User: The target is a nucleotidyltransferase domain-containing protein from Thermoprotei.

Target sequence: MAREGFIDFLYHKYLARKRCLESIMTHIGKIKEICVSADSTCRTMLFGSYVRGKMRPDSDIDVLLVTELARDPWMRAKLYKKIFEDPGFEYIFQVHIVTPEEYEKWYKKFIDVYVEV

Starting minibinder: QKFNLSREEFRSIIFAQNYSFIKMLLKEDPEGGEELLKKFMEIMEAIEEGASQEEVQRMMEDAFNN

Co-folded model of the target and the binder:
């Protein structure tokens, strides 16, 4: 990547991230809708620095989707692909797609504060 | 509803998802995170070598349910 192209890439990444943050709750609602449309029992939770009010300018927003569909790794990947079809989401969101069992075993102990969406 | 997903897209997404989780685990439980990272690299190699969807599912269940 040429020097000017790299600076231009960073600037466009910054702009995409800024626009996404300005409408964050709308975008979180879109993520929930995608999951709930595939599994009506899907739970959508926010956690991490965003929820704790400690978000830095370069922090990702952590979103957890708990769904039985994640038991099939191909379905897990398909949901991920659908979510990240929206431009700019990849610069903002860290999306975790897990089964209820994986949530209970692994994530629940790392998530002390969360917001259910 | 089903979505089309190429094998290359599957590989990239599984890497991104699991790597994100393992990074978080390494901060909170370094020994557990290192063990899981090793199993994750085995899963990624199996996917690269053409492992079936069923085999990948079994490997993931084994890795994350231990």
């Amino acid at each position: 990547m040429a020097r000017e192209g790299f600076i231009d890439f960073l600037y466009h990444k910054y702009l995409a991230r800024k626009r996404c943050l300005e409408s964050i709750m709308t975008h979180i609602g879109k993520i929930k809708e995608i999951c709930v449309s595939a599994d009506s029992t899907c739970r959508t939770m926010l956690f991490g620095s965003y929820v704790r009010g400690k978000m830095r300018p370069d922090s990702d927003i952590d979103v957890l989707l708990v769904t039985e569909l994640a038991r099939d790794p191909w379905m897990r990947a398909k949901l991920y692909k659908k979510i990240f079809e929206d431009p700019g989401f990849e610069y903002i969101f860290q999306v975790h797609i897990v089964t209820p069992e994986e949530y209970e075993k692994w994530y629940k102990k790392f998530i002390d504060v969360y917001v259910e969406v | 509803q089903k979505f089309n997903l190429s094998r290359e897209e599957f590989r990239s997404i599984i890497f991104a998802q699991n790597y994100s989780f393992i990074k978080m685990l390494l901060k909170e439980d370094p020994e557990g995170g290192e063990e899981l990272l090793k199993k994750f690299m085995e899963i990624m190699e199996a996917i690269e070598e053409g492992a079936s969807q069923e085999e990948v599912q079994r490997m993931m269940e084994d890795a994350f349910n231990n």

All structures and binding outcomes here are computed predictions, not experimental measurements.

The first step is M44D, in the binder's second helix, where M44 makes no steady contact with the target. What happens?

Expert: Predicted binding is much stronger, and this design becomes the reference. D44 has no steady contact either, but binder S20 gains a hydrogen bond to target H96, while binder F21 and F64 gain packing on target F110 and E102, respectively. The effect is probably indirect, perhaps a shift in how the helices sit.

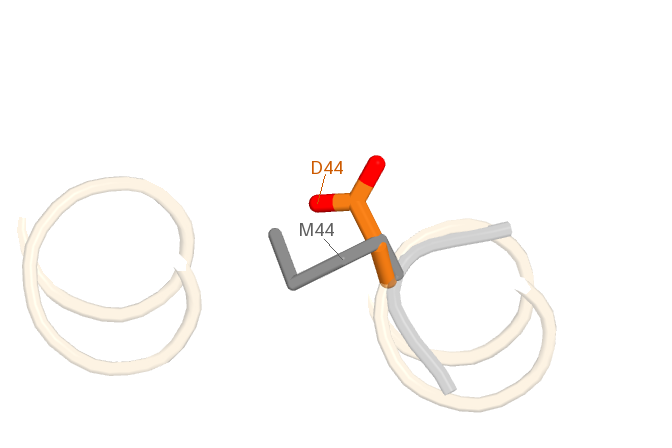
M44D, with no target residue near enough to draw; close-ups show old side chains in gray, new ones in orange and target residues in blue. The close-ups each come from a single predicted structure, whose polar contacts are dashed; a bond that most other predictions lack is treated as absent in the text.

User: What about F21L? In the first helix, F21 packs against target W106, Y107 and F110.

Expert: It ranks about the same, so the reference stays. L21 keeps W106 and Y107 but loses F110, while binder L36 and F64 pick up W106. A smaller hydrophobic residue seems adequate on this aromatic patch.

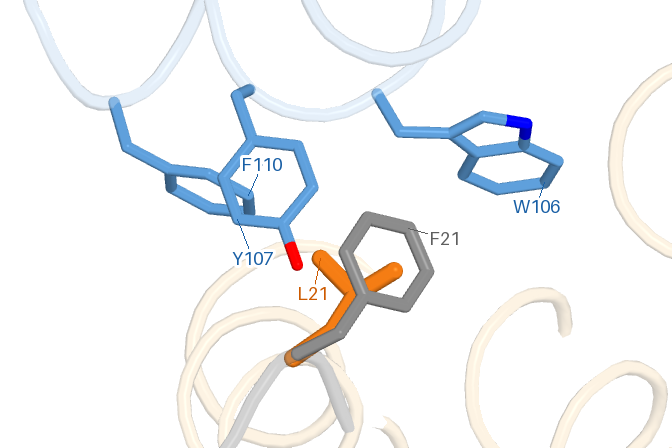
F21L with target W106, Y107 and F110.

User: Next come E9D, Q57I and E61D. E9, in the first helix, forms a salt bridge with target K81. In the third, Q57 rests on target P73 and E61 grazes target R71.

Expert: Together they are predicted to weaken binding greatly, and no reliable bound pose emerges. Aspartate keeps the charge but shortens the reach, and branched isoleucine may suit the helix less well. Their separate effects are unknown.

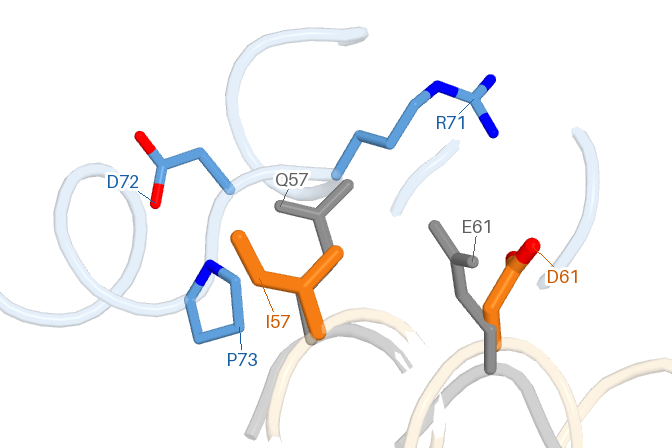
Q57I and E61D near target R71, D72 and P73.

User: And F10V with Q57M? F10, in the first helix, covers target P73, W74 and A77, and Q57 touches that same proline.

Expert: This pair ranks far lower. V10 loses P73, while M57 spreads over target R71, D72 and P73. Hydrogen bonds from binder N4 to target K81 and binder S20 to target H96 disappear. The binder may sit differently, but neither mutation is isolated.

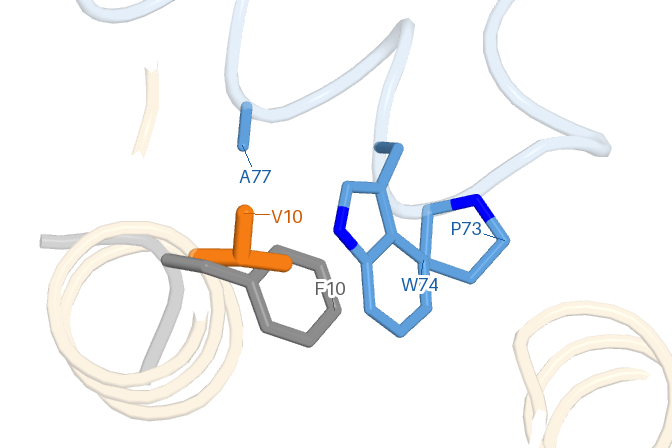
F10V beside target P73, W74 and A77.

User: How does F21W fare, where phenylalanine meets target W106, Y107 and F110?

Expert: Predicted binding is much weaker. W21 touches the same residues, so the contacts alone do not explain it. Since leucine is tolerated, the larger indole ring may simply be too bulky.

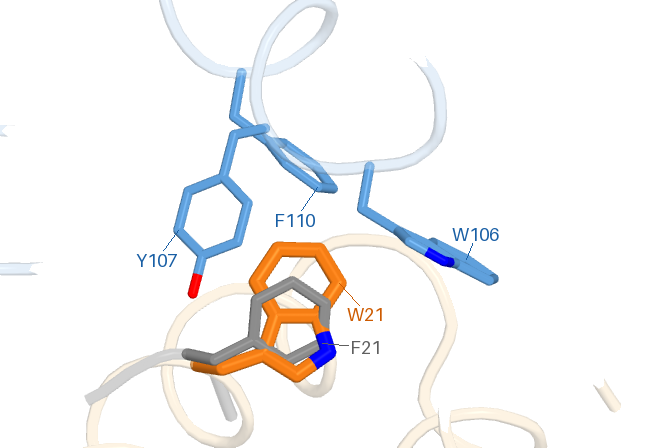
F21W against target W106, Y107 and F110.

User: Consider K2D with M24K. K2, in the N-terminal loop, has no steady target contact. M24, in the first helix, lies against target F47, Y107 and F110.

Expert: The pair is expected to reduce affinity. D2 remains free, and K24 trades Y107 for target H96 and a salt bridge to target D62. That bridge may not repay the cost of placing a charge among aromatic rings, though K2D could also contribute.

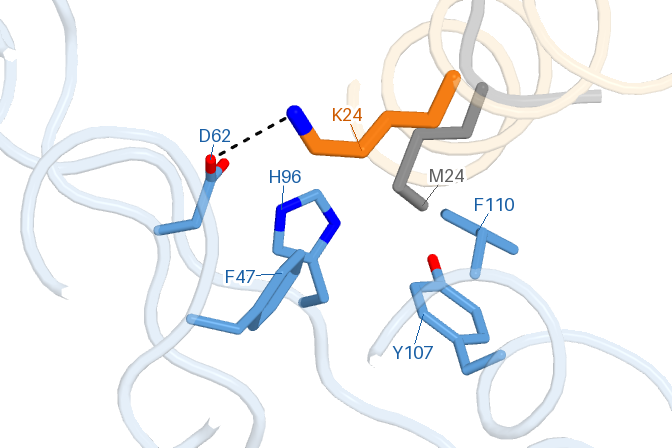
M24K among target F47, D62, H96, Y107 and F110.

User: What does I13V do? I13 sits in the first helix, against target A77, Y80 and K81.

Expert: It is predicted to weaken binding sharply. V13 keeps A77 and Y80 but no longer reaches K81. Valine is just one carbon smaller, which suggests that this spot needs to be filled snugly.

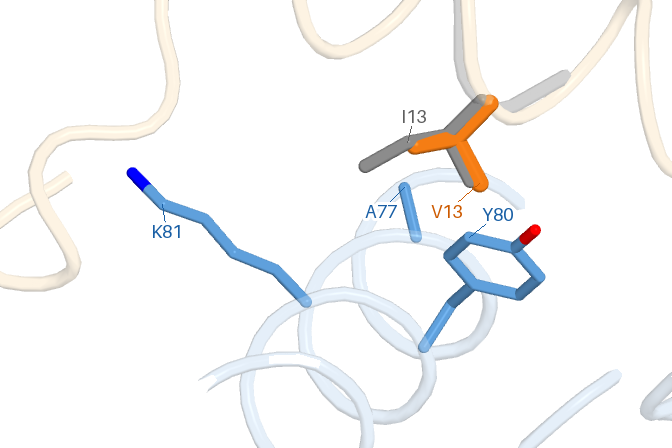
I13V with target A77, Y80 and K81.

User: And E28M, at the end of the first helix, where E28 leans on target F110?

Expert: Expected affinity is essentially unchanged, and the mutation is not kept. M28 holds F110 and adds target K109. This position probably lies at the rim, where extra hydrophobic contact earns little.

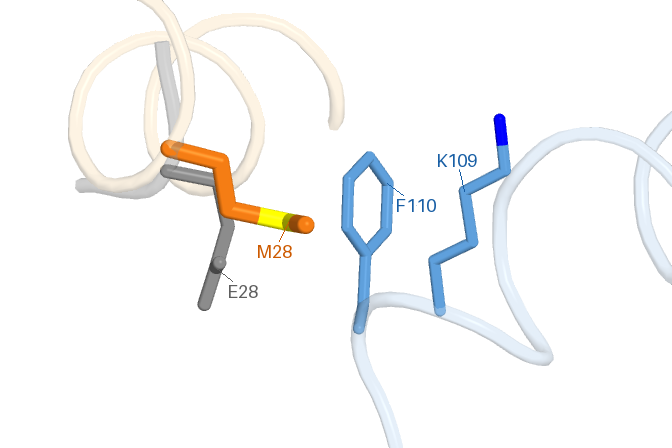
E28M beside target K109 and F110.

User: Now L5I and I14V. L5, in the N-terminal loop, packs on target W74, A77 and K78. I14, in the first helix, touches target P73.

Expert: The design ranks lower. I5 retains only A77, and V14 has no steady target contact. Thinner packing along this target helix is a plausible cause, though either mutation could be responsible.

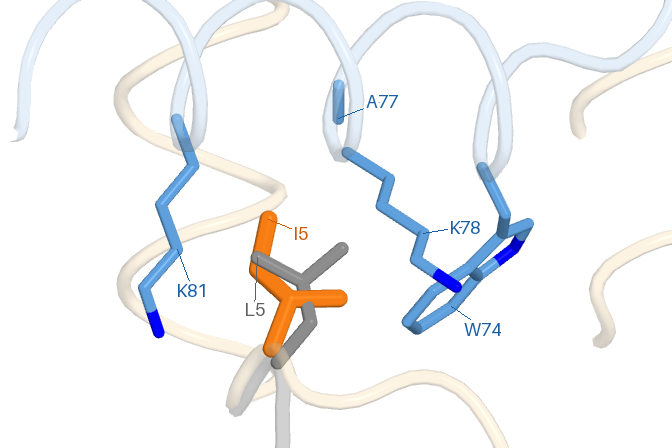
L5I near target W74, A77, K78 and K81.

User: What about F10M, I14T and S20D, all in the first helix? F10 covers target P73, W74 and A77, I14 touches P73, and S20 hydrogen-bonds to target Q94 and H96.

Expert: Predicted binding is far weaker, with no trustworthy pose to inspect. Threonine brings polarity to a hydrophobic contact, and aspartate's charge may be costly to bury, but these are only possibilities.

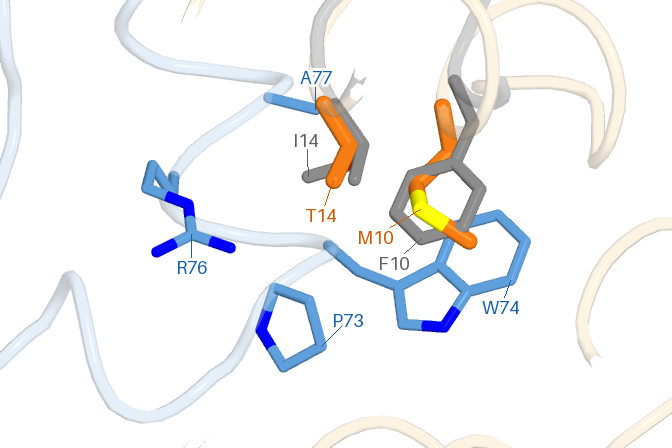
F10M and I14T near target P73, W74, R76 and A77.

User: Take L5E with V56N. L5 lies on target W74, A77 and K78, and V56, in the third helix, meets target P73.

Expert: A large drop in affinity is expected, and the binder cannot be placed with confidence. Both mutations put polar groups where nonpolar side chains cover the target, which probably undermines packing around P73 and W74.

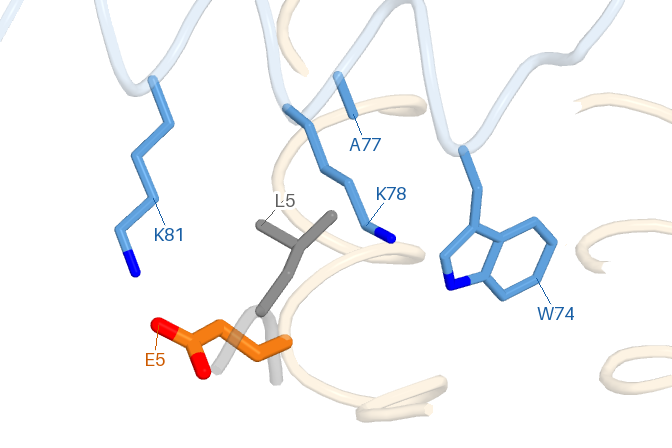
L5E, overlaid on the earlier design's pose, with target W74, A77, K78 and K81.

User: Next are F10V, A16K and G33A. F10 covers target P73, W74 and A77. Neither A16 in the first helix nor G33 in the second steadily touches the target.

Expert: These are predicted to strengthen binding, and all are carried into a new reference. V10 again loses P73, and A33 has no steady contact, but K16 packs on target Y80 and forms a salt bridge with target E90. That bridge may help, as may alanine's greater helix preference, though neither is isolated. Valine can evidently work at position 10, which casts suspicion on Q57M in the earlier pair.

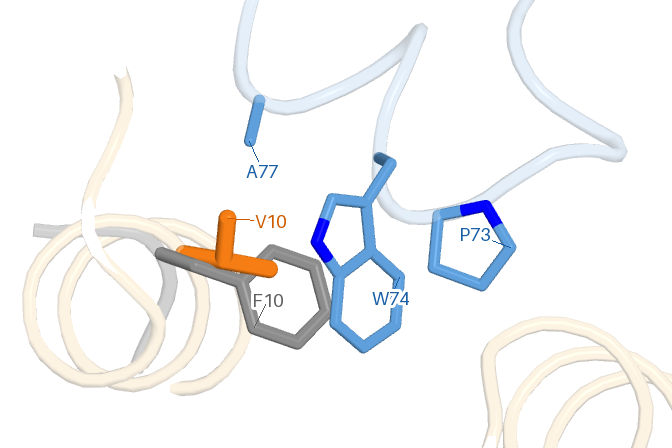
F10V with target P73, W74 and A77.

User: What happens with E28K and E61K? E28 touches target F110, and E61 now forms a salt bridge with target R71.

Expert: Predicted binding is weaker. K28 still touches F110, but K61 loses its hold on the target. Replacing an attraction to R71 with a like charge is a likely cost, and K28 may also be unwelcome near target K109.

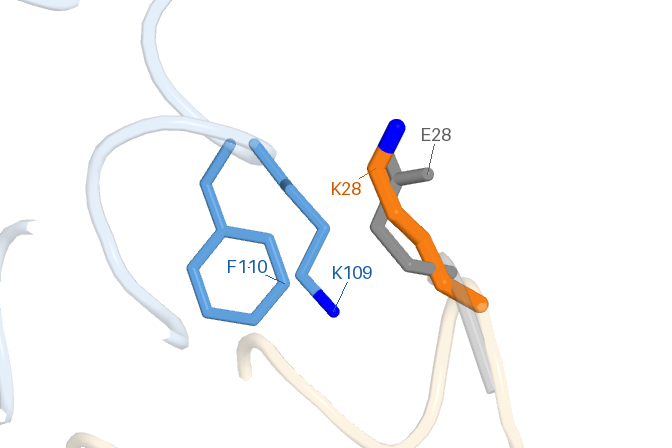
E28K near target K109 and F110.

User: Suppose K2D and M24K are joined by L25M. K2 has no steady contact, M24 meets target F47, Y107 and F110, and its neighbor L25 packs on target W106 and F110.

Expert: That ranks much lower. D2 brushes target K78, and M25 keeps leucine's partners. K24 again bridges to target D62 but loses Y107 and F110, and binder Q17 loses its hydrogen bond to the backbone of target V95. This again suggests that position 24 prefers a hydrophobic residue, although M24K never appears without K2D.

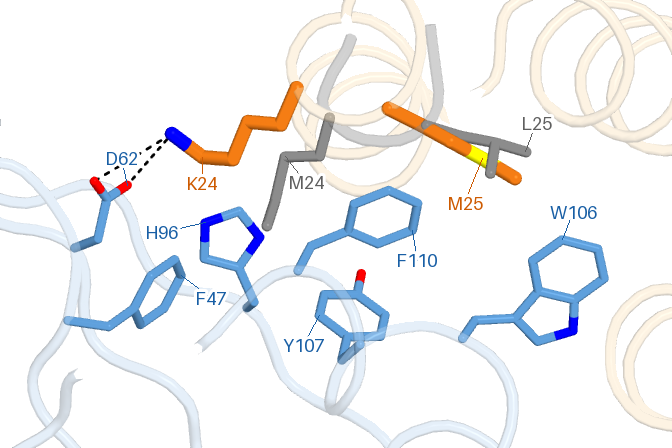
M24K and L25M with target F47, D62, H96, W106, Y107 and F110.

User: How about R7Q and N65H? R7, early in the first helix, only grazes target W74. N65, at the end of the third, has a backbone hydrogen bond with target K105.

Expert: They are expected to reduce affinity. Q7 and H65 keep those same contacts, while binder I14 slips off target R76. So small a change in contacts offers no clear explanation.

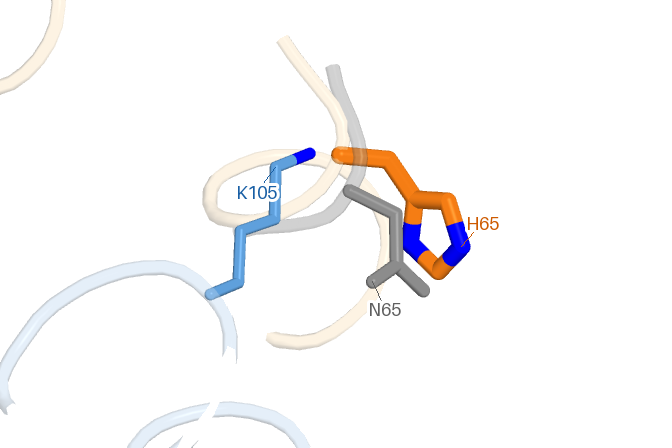
N65H beside target K105.

User: Now L5I with F64V. L5 currently packs on target A77, K78 and K81. F64, in the third helix, touches target E102 and makes backbone hydrogen bonds with target K105 and W106.

Expert: The pair is expected to enhance affinity and becomes the reference. I5 keeps leucine's contacts, and V64 packs on E102, K105 and W106 without the backbone bonds. Binder R7 and E9 gain packing on target W74 and K81, respectively, though binder Q17 and S20 lose hydrogen bonds. The compact valine may let the binder settle differently, but the credit belongs to the pair. L5I is evidently acceptable here, so I14V may account for its earlier result.

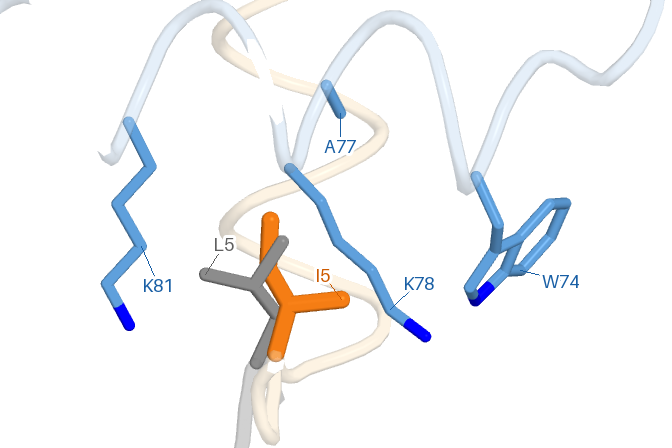
L5I against target W74, A77, K78 and K81.

User: What about I14Y and S20L? I14 packs on target P73 and R76, and S20 hydrogen-bonds to target Q94.

Expert: The reference ranks higher than this variant. Y14 loses P73 and hardly reaches R76, while L20 replaces the hydrogen bond with packing on target Q94 and H96. Tyrosine may fit poorly, and leucine cannot satisfy a polar partner; either could matter.

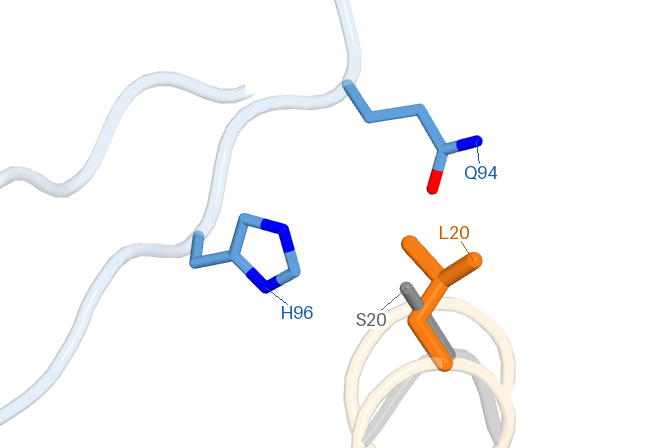
S20L with target Q94 and H96.

User: Next are R7Q, E9M and F21N. R7 now packs on target W74, E9 pairs with target K81, and F21 contacts target W106, Y107 and F110.

Expert: Predicted binding is much weaker, and no dependable pose is found. Methionine cannot form the salt bridge, and small, polar asparagine is a poor match for the aromatic patch. Both are plausible causes, and R7Q may add to them.

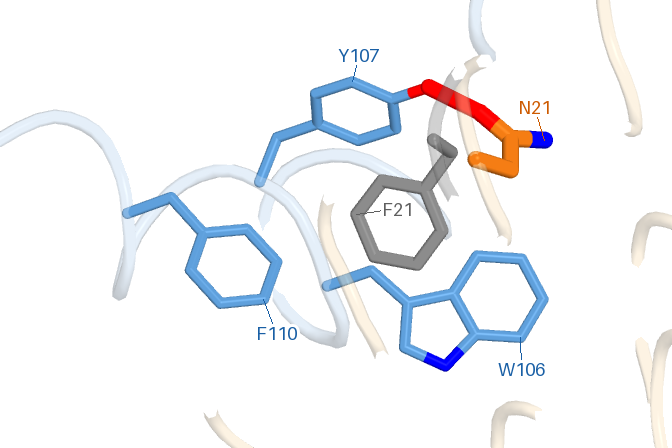
F21N near target W106, Y107 and F110.

User: And F40Y, V56A and A63Y? F40 in the second helix and A63 in the third both touch target W106, while V56 packs on target P73 and W74.

Expert: This combination ranks far lower and is not kept. Y40 gives up W106 for a hydrogen bond to target E102, Y63 merely brushes target K105, and A56 loses W74. Reduced packing on both tryptophans is a likely reason, though no single mutation can be blamed.

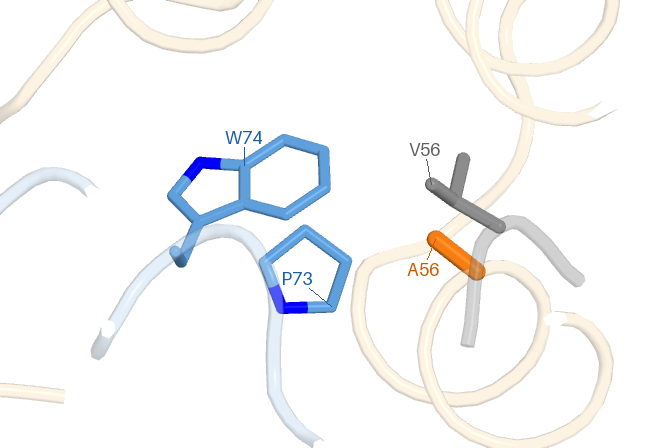
V56A beside target P73 and W74.

User: Which design is best overall, and what does this target want from a binder?

Expert: The best carries L5I, F10V, A16K, G33A, M44D and F64V. It ranks far above the start, and its interface is predicted with confidence.

Its sequence is: QKFNISREEVRSIIFKQNYSFIKMLLKEDPEGAEELLKKFMEIDEAIEEGASQEEVQRMMEDAVNN

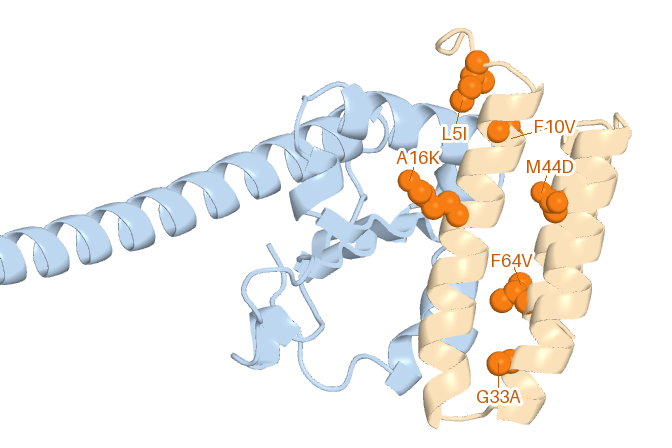
The final complex, with the target in pale blue, the binder in pale orange and side chains that differ from the start as orange spheres.

The predictions favor well-fitted hydrophobic side chains on two patches. Binder I5, V10, I13, I14, V56 and M60 cover the target helix running from P73 to K81, with isoleucine clearly preferred to valine at 13. Binder F21, M24, L25, L36, F40, A63 and V64 cover target W106, Y107 and F110. Position 21 accepts phenylalanine or leucine, and position 28, at the rim, accepts glutamate or methionine.

Polar partners complete the favored interface: binder E9 and E61 pair with target K81 and R71, while binder Q17 and S20 hydrogen-bond to the target's I97 backbone and Q94. Away from the interface, aspartate at 44 is strongly favored over methionine.

The clearest things to avoid are tryptophan at 21 and valine at 13. Evidence from combined mutations also argues, less firmly, against polar or charged residues at 5, 21, 24 and 56, tyrosines around target W106, and replacing binder E9, I14, S20, Q57 or E61.